Minibinder design against an ArsR family regulator from Microlunatus soli

The starting design was a 74-residue minibinder that laid its first two helices against the target, an ArsR family DNA-binding transcriptional regulator from Microlunatus soli. All structures and binding effects described here were computed, not measured.

Target sequence: MTPAVADESASLARLARALSDPVRLRMLVALSESPAYPSDLADALKVSPSNMLDHLRHLRECGLVESVPGGVGSFVRLADLHLVTAVEELRNSAAFAVTTRNARSGDRPAGIADESVILAGSCG

Starting binder: PSDAEIAAAAFALKQRLIRRFYRLFYEAADRGDFKRMEEVHRLYQRVIRAYNRMVEGKISPAEALRQLQELEKN

Co-folded model of the target and the binder:
Amino acid sequence: MTPAVADESASLARLARALSDPVRLRMLVALSESPAYPSDLADALKVSPSNMLDHLRHLRECGLVESVPGGVGSFVRLADLHLVTAVEELRNSAAFAVTTRNARSGDRPAGIADESVILAGSCG
Amino acid sequence: PSDAEIAAAAFALKQRLIRRFYRLFYEAADRGDFKRMEEVHRLYQRVIRAYNRMVEGKISPAEALRQLQELEKN
């Protein structure tokens, strides 16, 4: 396997592993809708504060989230606006597994597939 | 229009508002405008609440669309 293909595969595997954890997936979905304080995110997902901080550390190490200073504390947000769109598109695709969901087949382009080319070395 | 069509319009508007408010949040954070970040965060909460109440069946799609349209004025 060539070095370039190996690097891309390892990056994709790391990203997929981060996304496949049920709690981290729910965190990414929640953060795609709004930045959040860690405590509010923990409450919303019914996860202990220490467990939430551990999951946030994993996502931060993958470059998927970042902390941004607010007034009294820090918000957690997705690392960039492209990632917000990417998570949204994944949610829309997953909704096809729900029965009765065929009304959303309109003129929607395959945007997330077009954006995935930037995975190598950067999630932001 | 049917309830399904109105719900689809509410979903589309929710998605547009989320992207707009995320951009405003990024801009406020970039300049250190904490008051603006909190204002935008509250708008997020209202968008999410309005849409989720429709999904939960607590308000009609028409009512959800009206609430989201009011938030769009921000």

On binder helix 1, Lys14 and Arg19 formed salt bridges with target Glu33 and Glu88, respectively. Binder Tyr22 and Tyr26 lay near target Arg77 and Leu81 and hydrogen-bonded to the target backbone, while Phe25 rested on target Pro35 and Phe75. On binder helix 2, Phe34 covered target Pro69 to Gly71, His41 met target Pro35 and Phe75, and Tyr44 lay along target Glu33 to Pro35.

Each mutant carried one swap in the binder and was compared with the incumbent, the best design up to that point.

Mutant 1. With His41Ile, predicted binding was about unchanged. In helix 2, histidine had hydrogen-bonded to the backbone of target Pro35 and touched target Phe75. Isoleucine could not form that bond but made nonpolar contact with both residues, which may have compensated. The starting design stayed the incumbent.

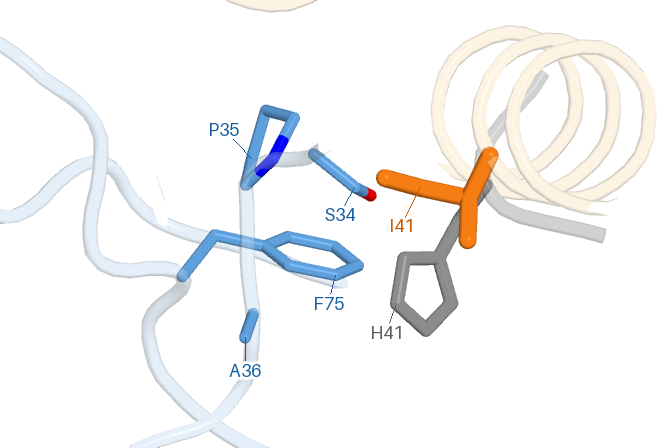
His41Ile beside target Pro35 and Phe75, with the old side chain in gray, the new one in orange and target residues in blue. The close-ups each come from a single predicted structure, whose polar contacts are dashed; the discussion ignores those that don't recur across predictions.

Mutant 2. The Tyr22Phe mutant looked like a worse binder than the incumbent in the predictions and was dropped. This helix 1 tyrosine had sat among target Pro35, Arg77, Leu81 and Val84, hydrogen-bonding to the backbone of target Leu31 and Leu78. The mutant could not be placed reliably. Since phenylalanine lacks only the hydroxyl, those bonds probably helped fix the binder in position.

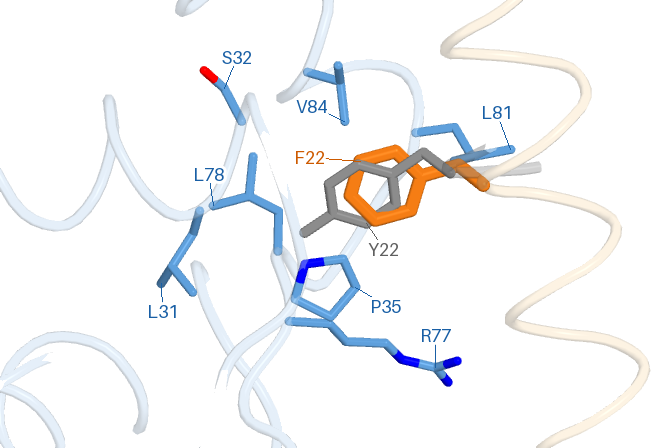
Tyr22Phe among target Leu31, Pro35, Arg77, Leu78, Leu81 and Val84.

Mutant 3. Ile18Phe yielded a binder predicted to grip the target about as firmly as the incumbent. Both side chains leaned from helix 1 onto target Glu33. Binder Tyr22 gained contact with target Glu33 but left target Leu81, and binder His41 lost its hydrogen bond. The ring apparently fitted without net benefit and was not kept.

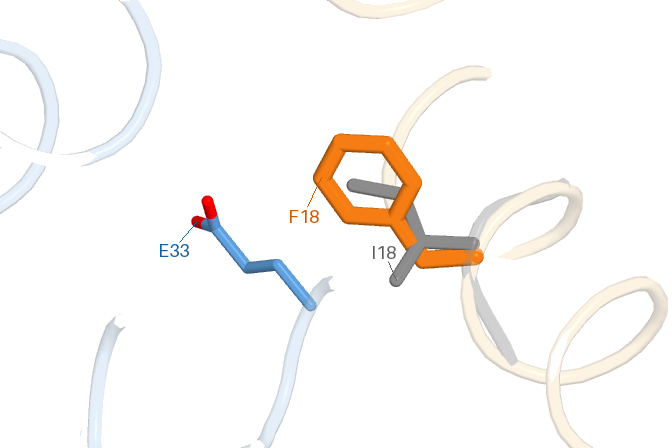
Ile18Phe next to target Glu33, with the old binder laid onto the new pose.

Mutant 4. With Arg23Gln engineered in, the target was expected to find the binder an essentially unchanged partner. Glutamine touched target Leu81 from helix 1 as arginine had, suggesting that this contact did not need a positive charge. Arg23 stayed.

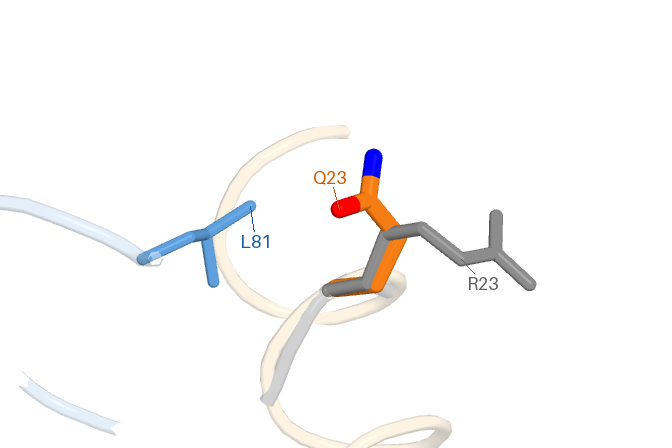
Arg23Gln beside target Leu81, with the old binder laid onto the new pose.

Mutant 5. For Lys14Ala, predicted binding deteriorated. The helix 1 lysine had formed a salt bridge with target Glu33 while lying near the like-charged target Arg91. Alanine could offer neither charge nor reach, and no dependable placement emerged. The bridge was probably worth more than the repulsion cost, and Lys14 was retained.

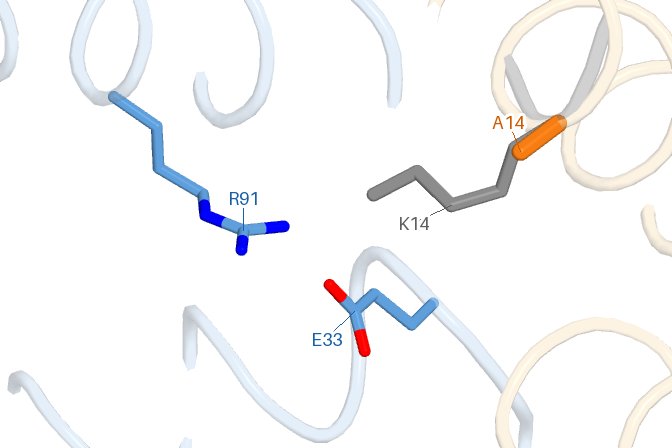
Lys14Ala near target Glu33 and Arg91, with the mutant laid onto the earlier design's pose.

Mutant 6. The Tyr26Ser mutant looked like a far better binder in the predictions and became the incumbent. The helix 1 tyrosine had spread over target Arg77 and Ala79 to Leu81, bonding to the backbone of target Leu78 and Asp80. Serine instead hydrogen-bonded to target Arg77. Binder Tyr22 gave up its bond to target Leu31 and its contacts with target Ser34 and Pro35, but gained a backbone bond to target Ala79. Removing the bulky ring may have let its neighbor settle against this stretch of backbone.

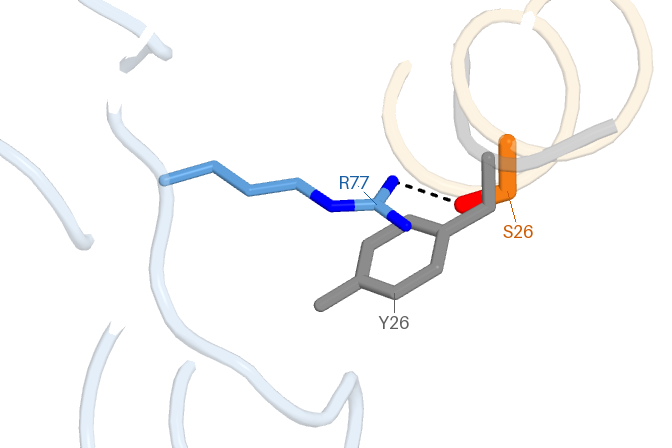
Tyr26Ser beside target Arg77, with the old binder laid onto the new pose.

Mutant 7. Tyr44Lys yielded a binder predicted to grip much less firmly and was discarded. The ring had lain from helix 2 across target Glu33, Ser34 and Pro35, whereas the lysine mutant had no trustworthy placement. Despite the nearby glutamate, a flexible, charged side chain seemed a poor substitute for that covering surface.

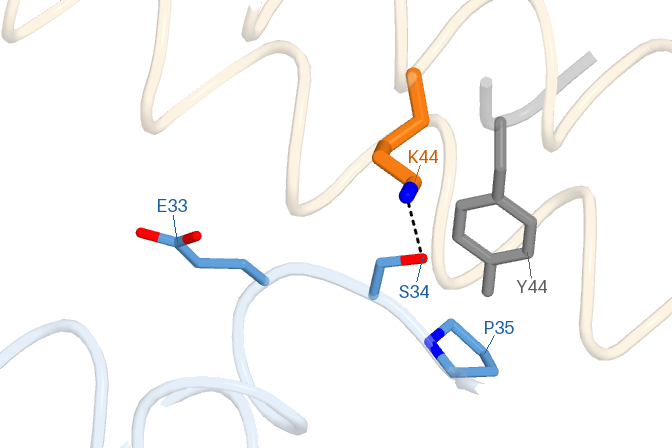
Tyr44Lys alongside target Glu33, Ser34 and Pro35.

Mutant 8. With Tyr22Met, the target was expected to find the binder a looser partner, so Tyr22 stayed. Methionine still touched target Leu81 and Val84, but lost target Arg77 and the hydrogen bonds to the target backbone from Leu78 to Leu81. Binder Phe25 also left target Val68. As with phenylalanine, nonpolar contact alone appeared insufficient here.

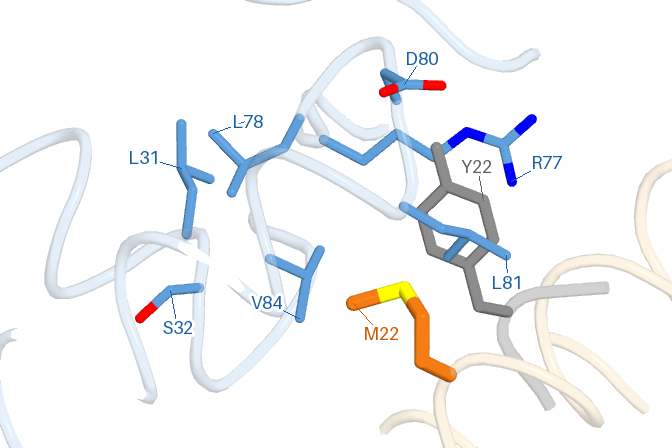
Tyr22Met among target Arg77, Leu78, Asp80, Leu81 and Val84.

Mutant 9. For Arg49Thr, predicted binding improved, and this mutant became the incumbent. The helix 2 arginine had only grazed target Ala120, near the end of that chain, and threonine made no lasting contact. The binder moved on the target, but the contacts did not explain the gain.

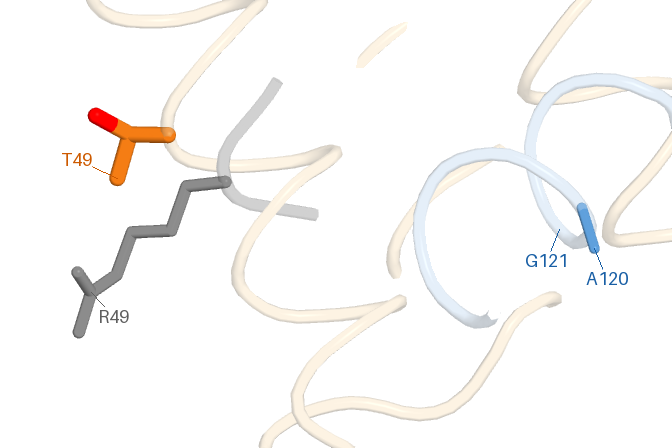
Arg49Thr near target Ala120 and Gly121.

Mutant 10. The Gln45Glu mutant looked like a far worse binder in the predictions and was dropped. The helix 2 glutamine had hydrogen-bonded to target Ser34, while glutamate found no stable partner. The binder shifted, and its Tyr22 traded backbone bonds to target Ala79 and Asp80 for one to target Leu31. Glutamate cannot donate a hydrogen bond as an amide can, and its charge may also have been unwelcome near target Glu33.

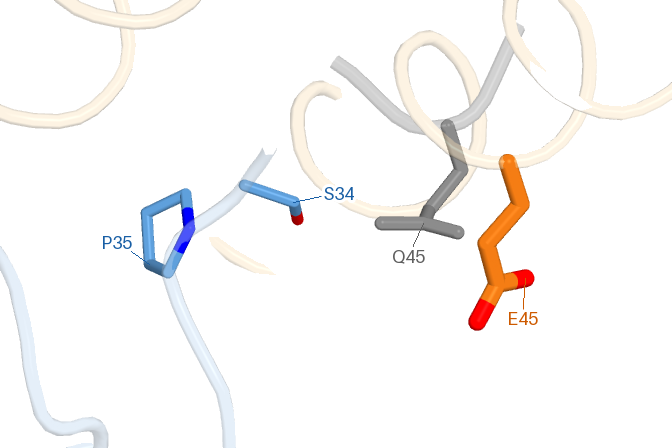
Gln45Glu beside target Ser34 and Pro35.

Mutant 11. Tyr44Leu yielded a binder predicted to grip more firmly, which took over as the incumbent. Leucine touched only target Ser34, giving up target Glu33 and Pro35. As the binder repositioned, its Tyr22 reached target Glu33 and Ser34 and again bonded to target Leu31 in place of Ala79 and Asp80. A compact nonpolar side chain may have allowed a better fit. The same exchange of bonds had accompanied the opposite outcome in mutant 10, so it could not explain this one alone.

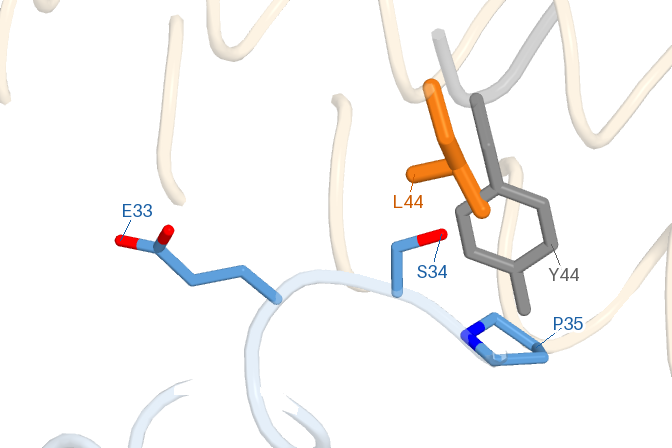
Tyr44Leu alongside target Glu33, Ser34 and Pro35.

Mutant 12. With Phe25Leu, the target was expected to find the binder a much looser partner. From helix 1, phenylalanine had spanned target Pro35, Val68 and Phe75, but leucine fell short of Val68. The binder moved, and the salt bridge from its Lys14 to target Glu33 broke. This nonpolar patch seemed to need the broader ring, which was retained.

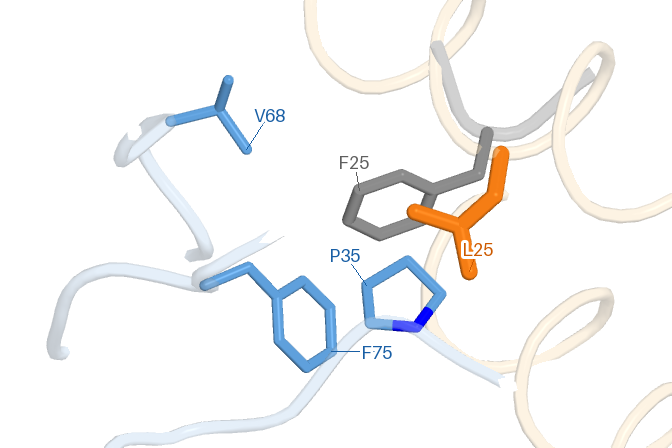
Phe25Leu against target Pro35, Val68 and Phe75.

Mutant 13. For Phe25Ile, predicted binding deteriorated, and the incumbent stood. Isoleucine likewise kept target Pro35 and Phe75 but missed target Val68. In the altered placement, binder Ser26 lost its bond to target Arg77 and binder Ala29 left target Val68. A new salt bridge from binder Asp30 to target Arg77 evidently did not make up for the smaller side chain.

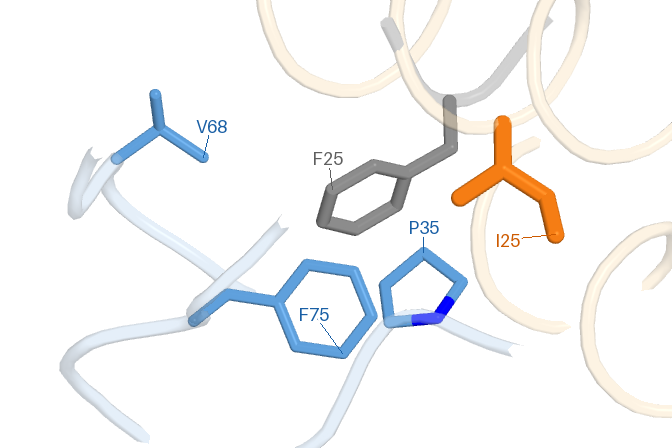
Phe25Ile against target Pro35, Val68 and Phe75.

Mutant 14. The Gln15Arg mutant looked like neither a better nor a worse binder in the predictions and was not kept. Glutamine in helix 1 had rested against target Glu88, and arginine formed salt bridges with target Glu88 and Glu89. Such pairs can add little when water competes for the charges, as it may have here.

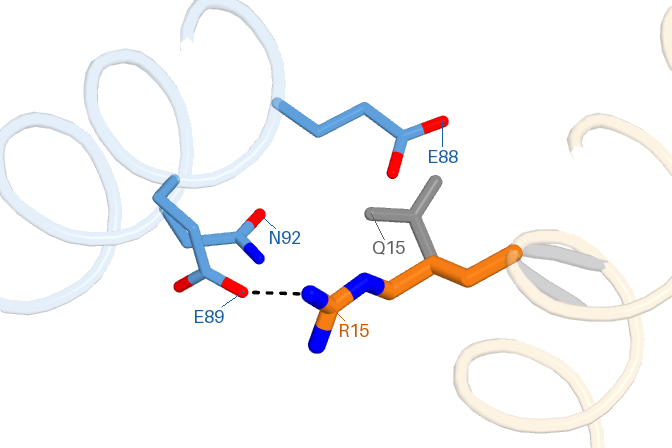
Gln15Arg near target Glu88, Glu89 and Asn92, with the old binder laid onto the new pose.

Mutant 15. Ile18Tyr yielded a binder predicted to grip far less firmly, so Ile18 stayed. Tyrosine kept contact with target Glu33 and extended to target Glu88, but the binder shifted and its Lys14 lost the bridge to Glu33. Since phenylalanine had been tolerated, the added hydroxyl may have been at fault, although that comparison involved an earlier incumbent.

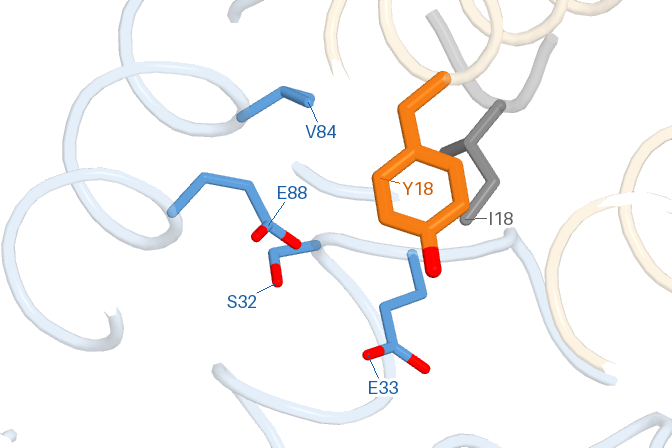
Ile18Tyr among target Ser32, Glu33, Val84 and Glu88.

Mutant 16. With Phe11Lys, the target was expected to find the binder much the same partner. The helix 1 phenylalanine had only brushed target Asn92. Lysine hydrogen-bonded to that residue, as did binder Gln15, but these bonds at the rim apparently added little. The swap was not carried forward.

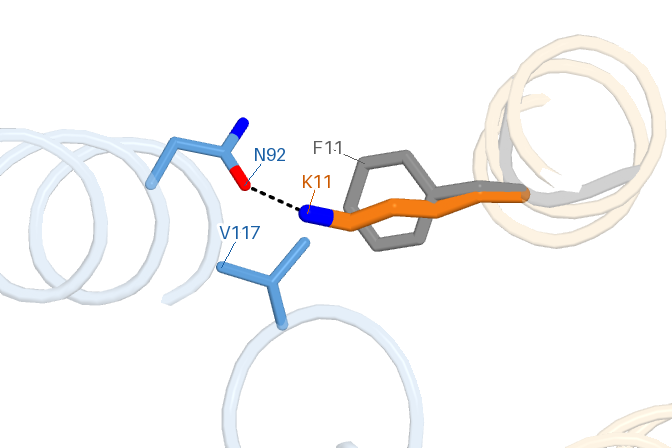
Phe11Lys near target Asn92 and Val117, with the old binder laid onto the new pose.

Mutant 17. For Phe34Ile, predicted binding held roughly level, leaving the incumbent in place. The helix 2 ring had covered target Pro69, Gly70 and Gly71, whereas isoleucine touched only Gly70. New contacts may have offset this, including a salt bridge from binder Asp30 to target Arg77 and a bond from binder Glu38 to the backbone of target Gly71.

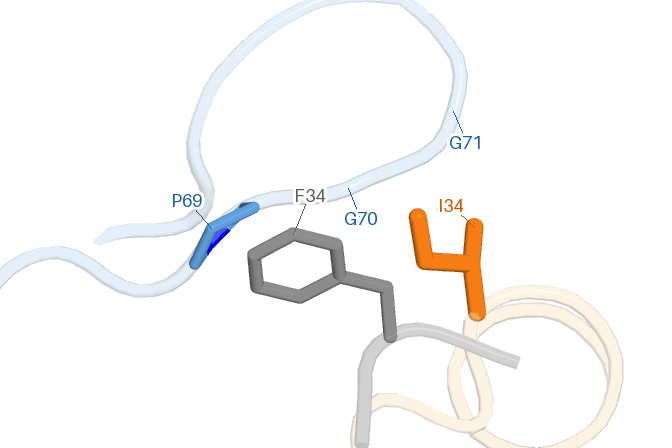
Phe34Ile over target Pro69, Gly70 and Gly71.

Mutant 18. The Phe34His mutant looked about as good as the incumbent in the predictions and was not adopted. Histidine kept target Gly70 and Gly71 but lost target Pro69. Together with isoleucine, this suggested that the glycine-rich loop was not particular about what covered it.

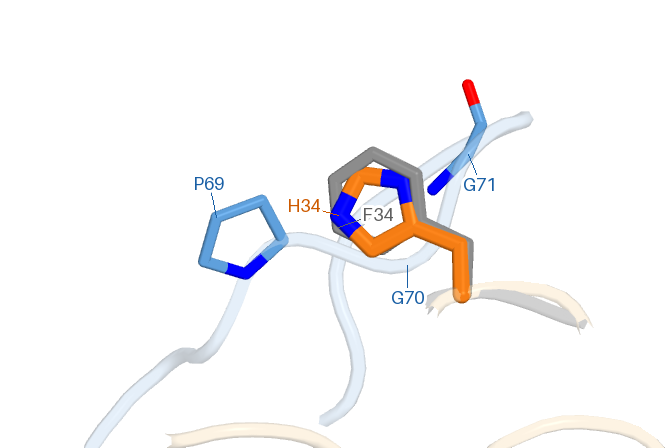
Phe34His over target Pro69, Gly70 and Gly71, with the old binder laid onto the new pose.

Mutant 19. Leu44Glu yielded a binder predicted to grip less firmly and was dropped. Glutamate kept leucine's contact with target Ser34 and added a hydrogen bond to it. With lysine also having fared badly, the likely problem was placing either charge against the target here, which can cost more in lost hydration than a hydrogen bond repays.

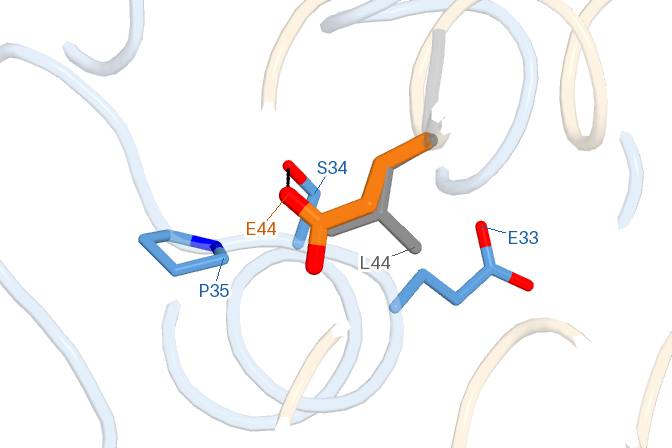
Leu44Glu alongside target Glu33, Ser34 and Pro35, with the old binder laid onto the new pose.

The best design overall was mutant 11, which combined Tyr26Ser, Arg49Thr and Tyr44Leu. It was predicted to bind far better than the starting design, and its interface was modelled with confidence.

Final binder: PSDAEIAAAAFALKQRLIRRFYRLFSEAADRGDFKRMEEVHRLLQRVITAYNRMVEGKISPAEALRQLQELEKN

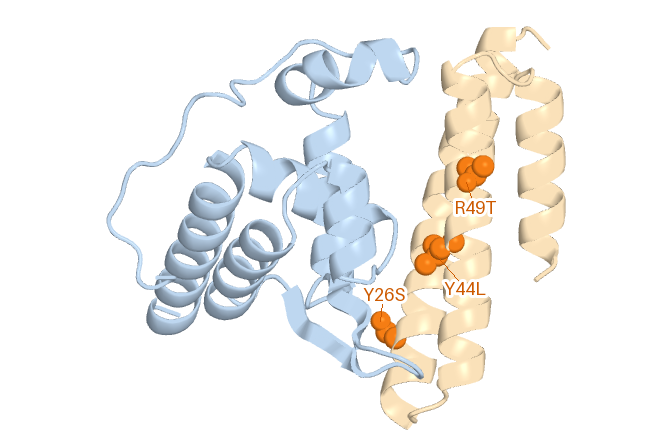
The final complex, with the target in pale blue, the binder in pale orange and the side chains that differ from the start as orange spheres.

On binder helix 1, the predictions favored tyrosine at 22, able to bond to the backbone of target Leu31 and Leu78, and phenylalanine at 25, broad enough to span target Pro35, Val68 and Phe75. They also favored lysine at 14 opposite target Glu33 and a small polar serine at 26 beside target Arg77. On helix 2, they preferred nonpolar leucine at 44 and neutral, hydrogen-bonding glutamine at 45, both against target Ser34. Threonine did better than arginine at 49, for unclear reasons. Binder positions 11, 15, 23, 34 and 41 tolerated the swaps tried, and added polar contacts at 11 and 15 brought no predicted gain.

The changes to avoid in the binder, by these predictions, were removing the hydroxyl at 22, replacing the ring at 25 with a smaller aliphatic side chain, trimming Lys14 to alanine, putting tyrosine at 18, and introducing either charge at 44 or a negative charge at 45.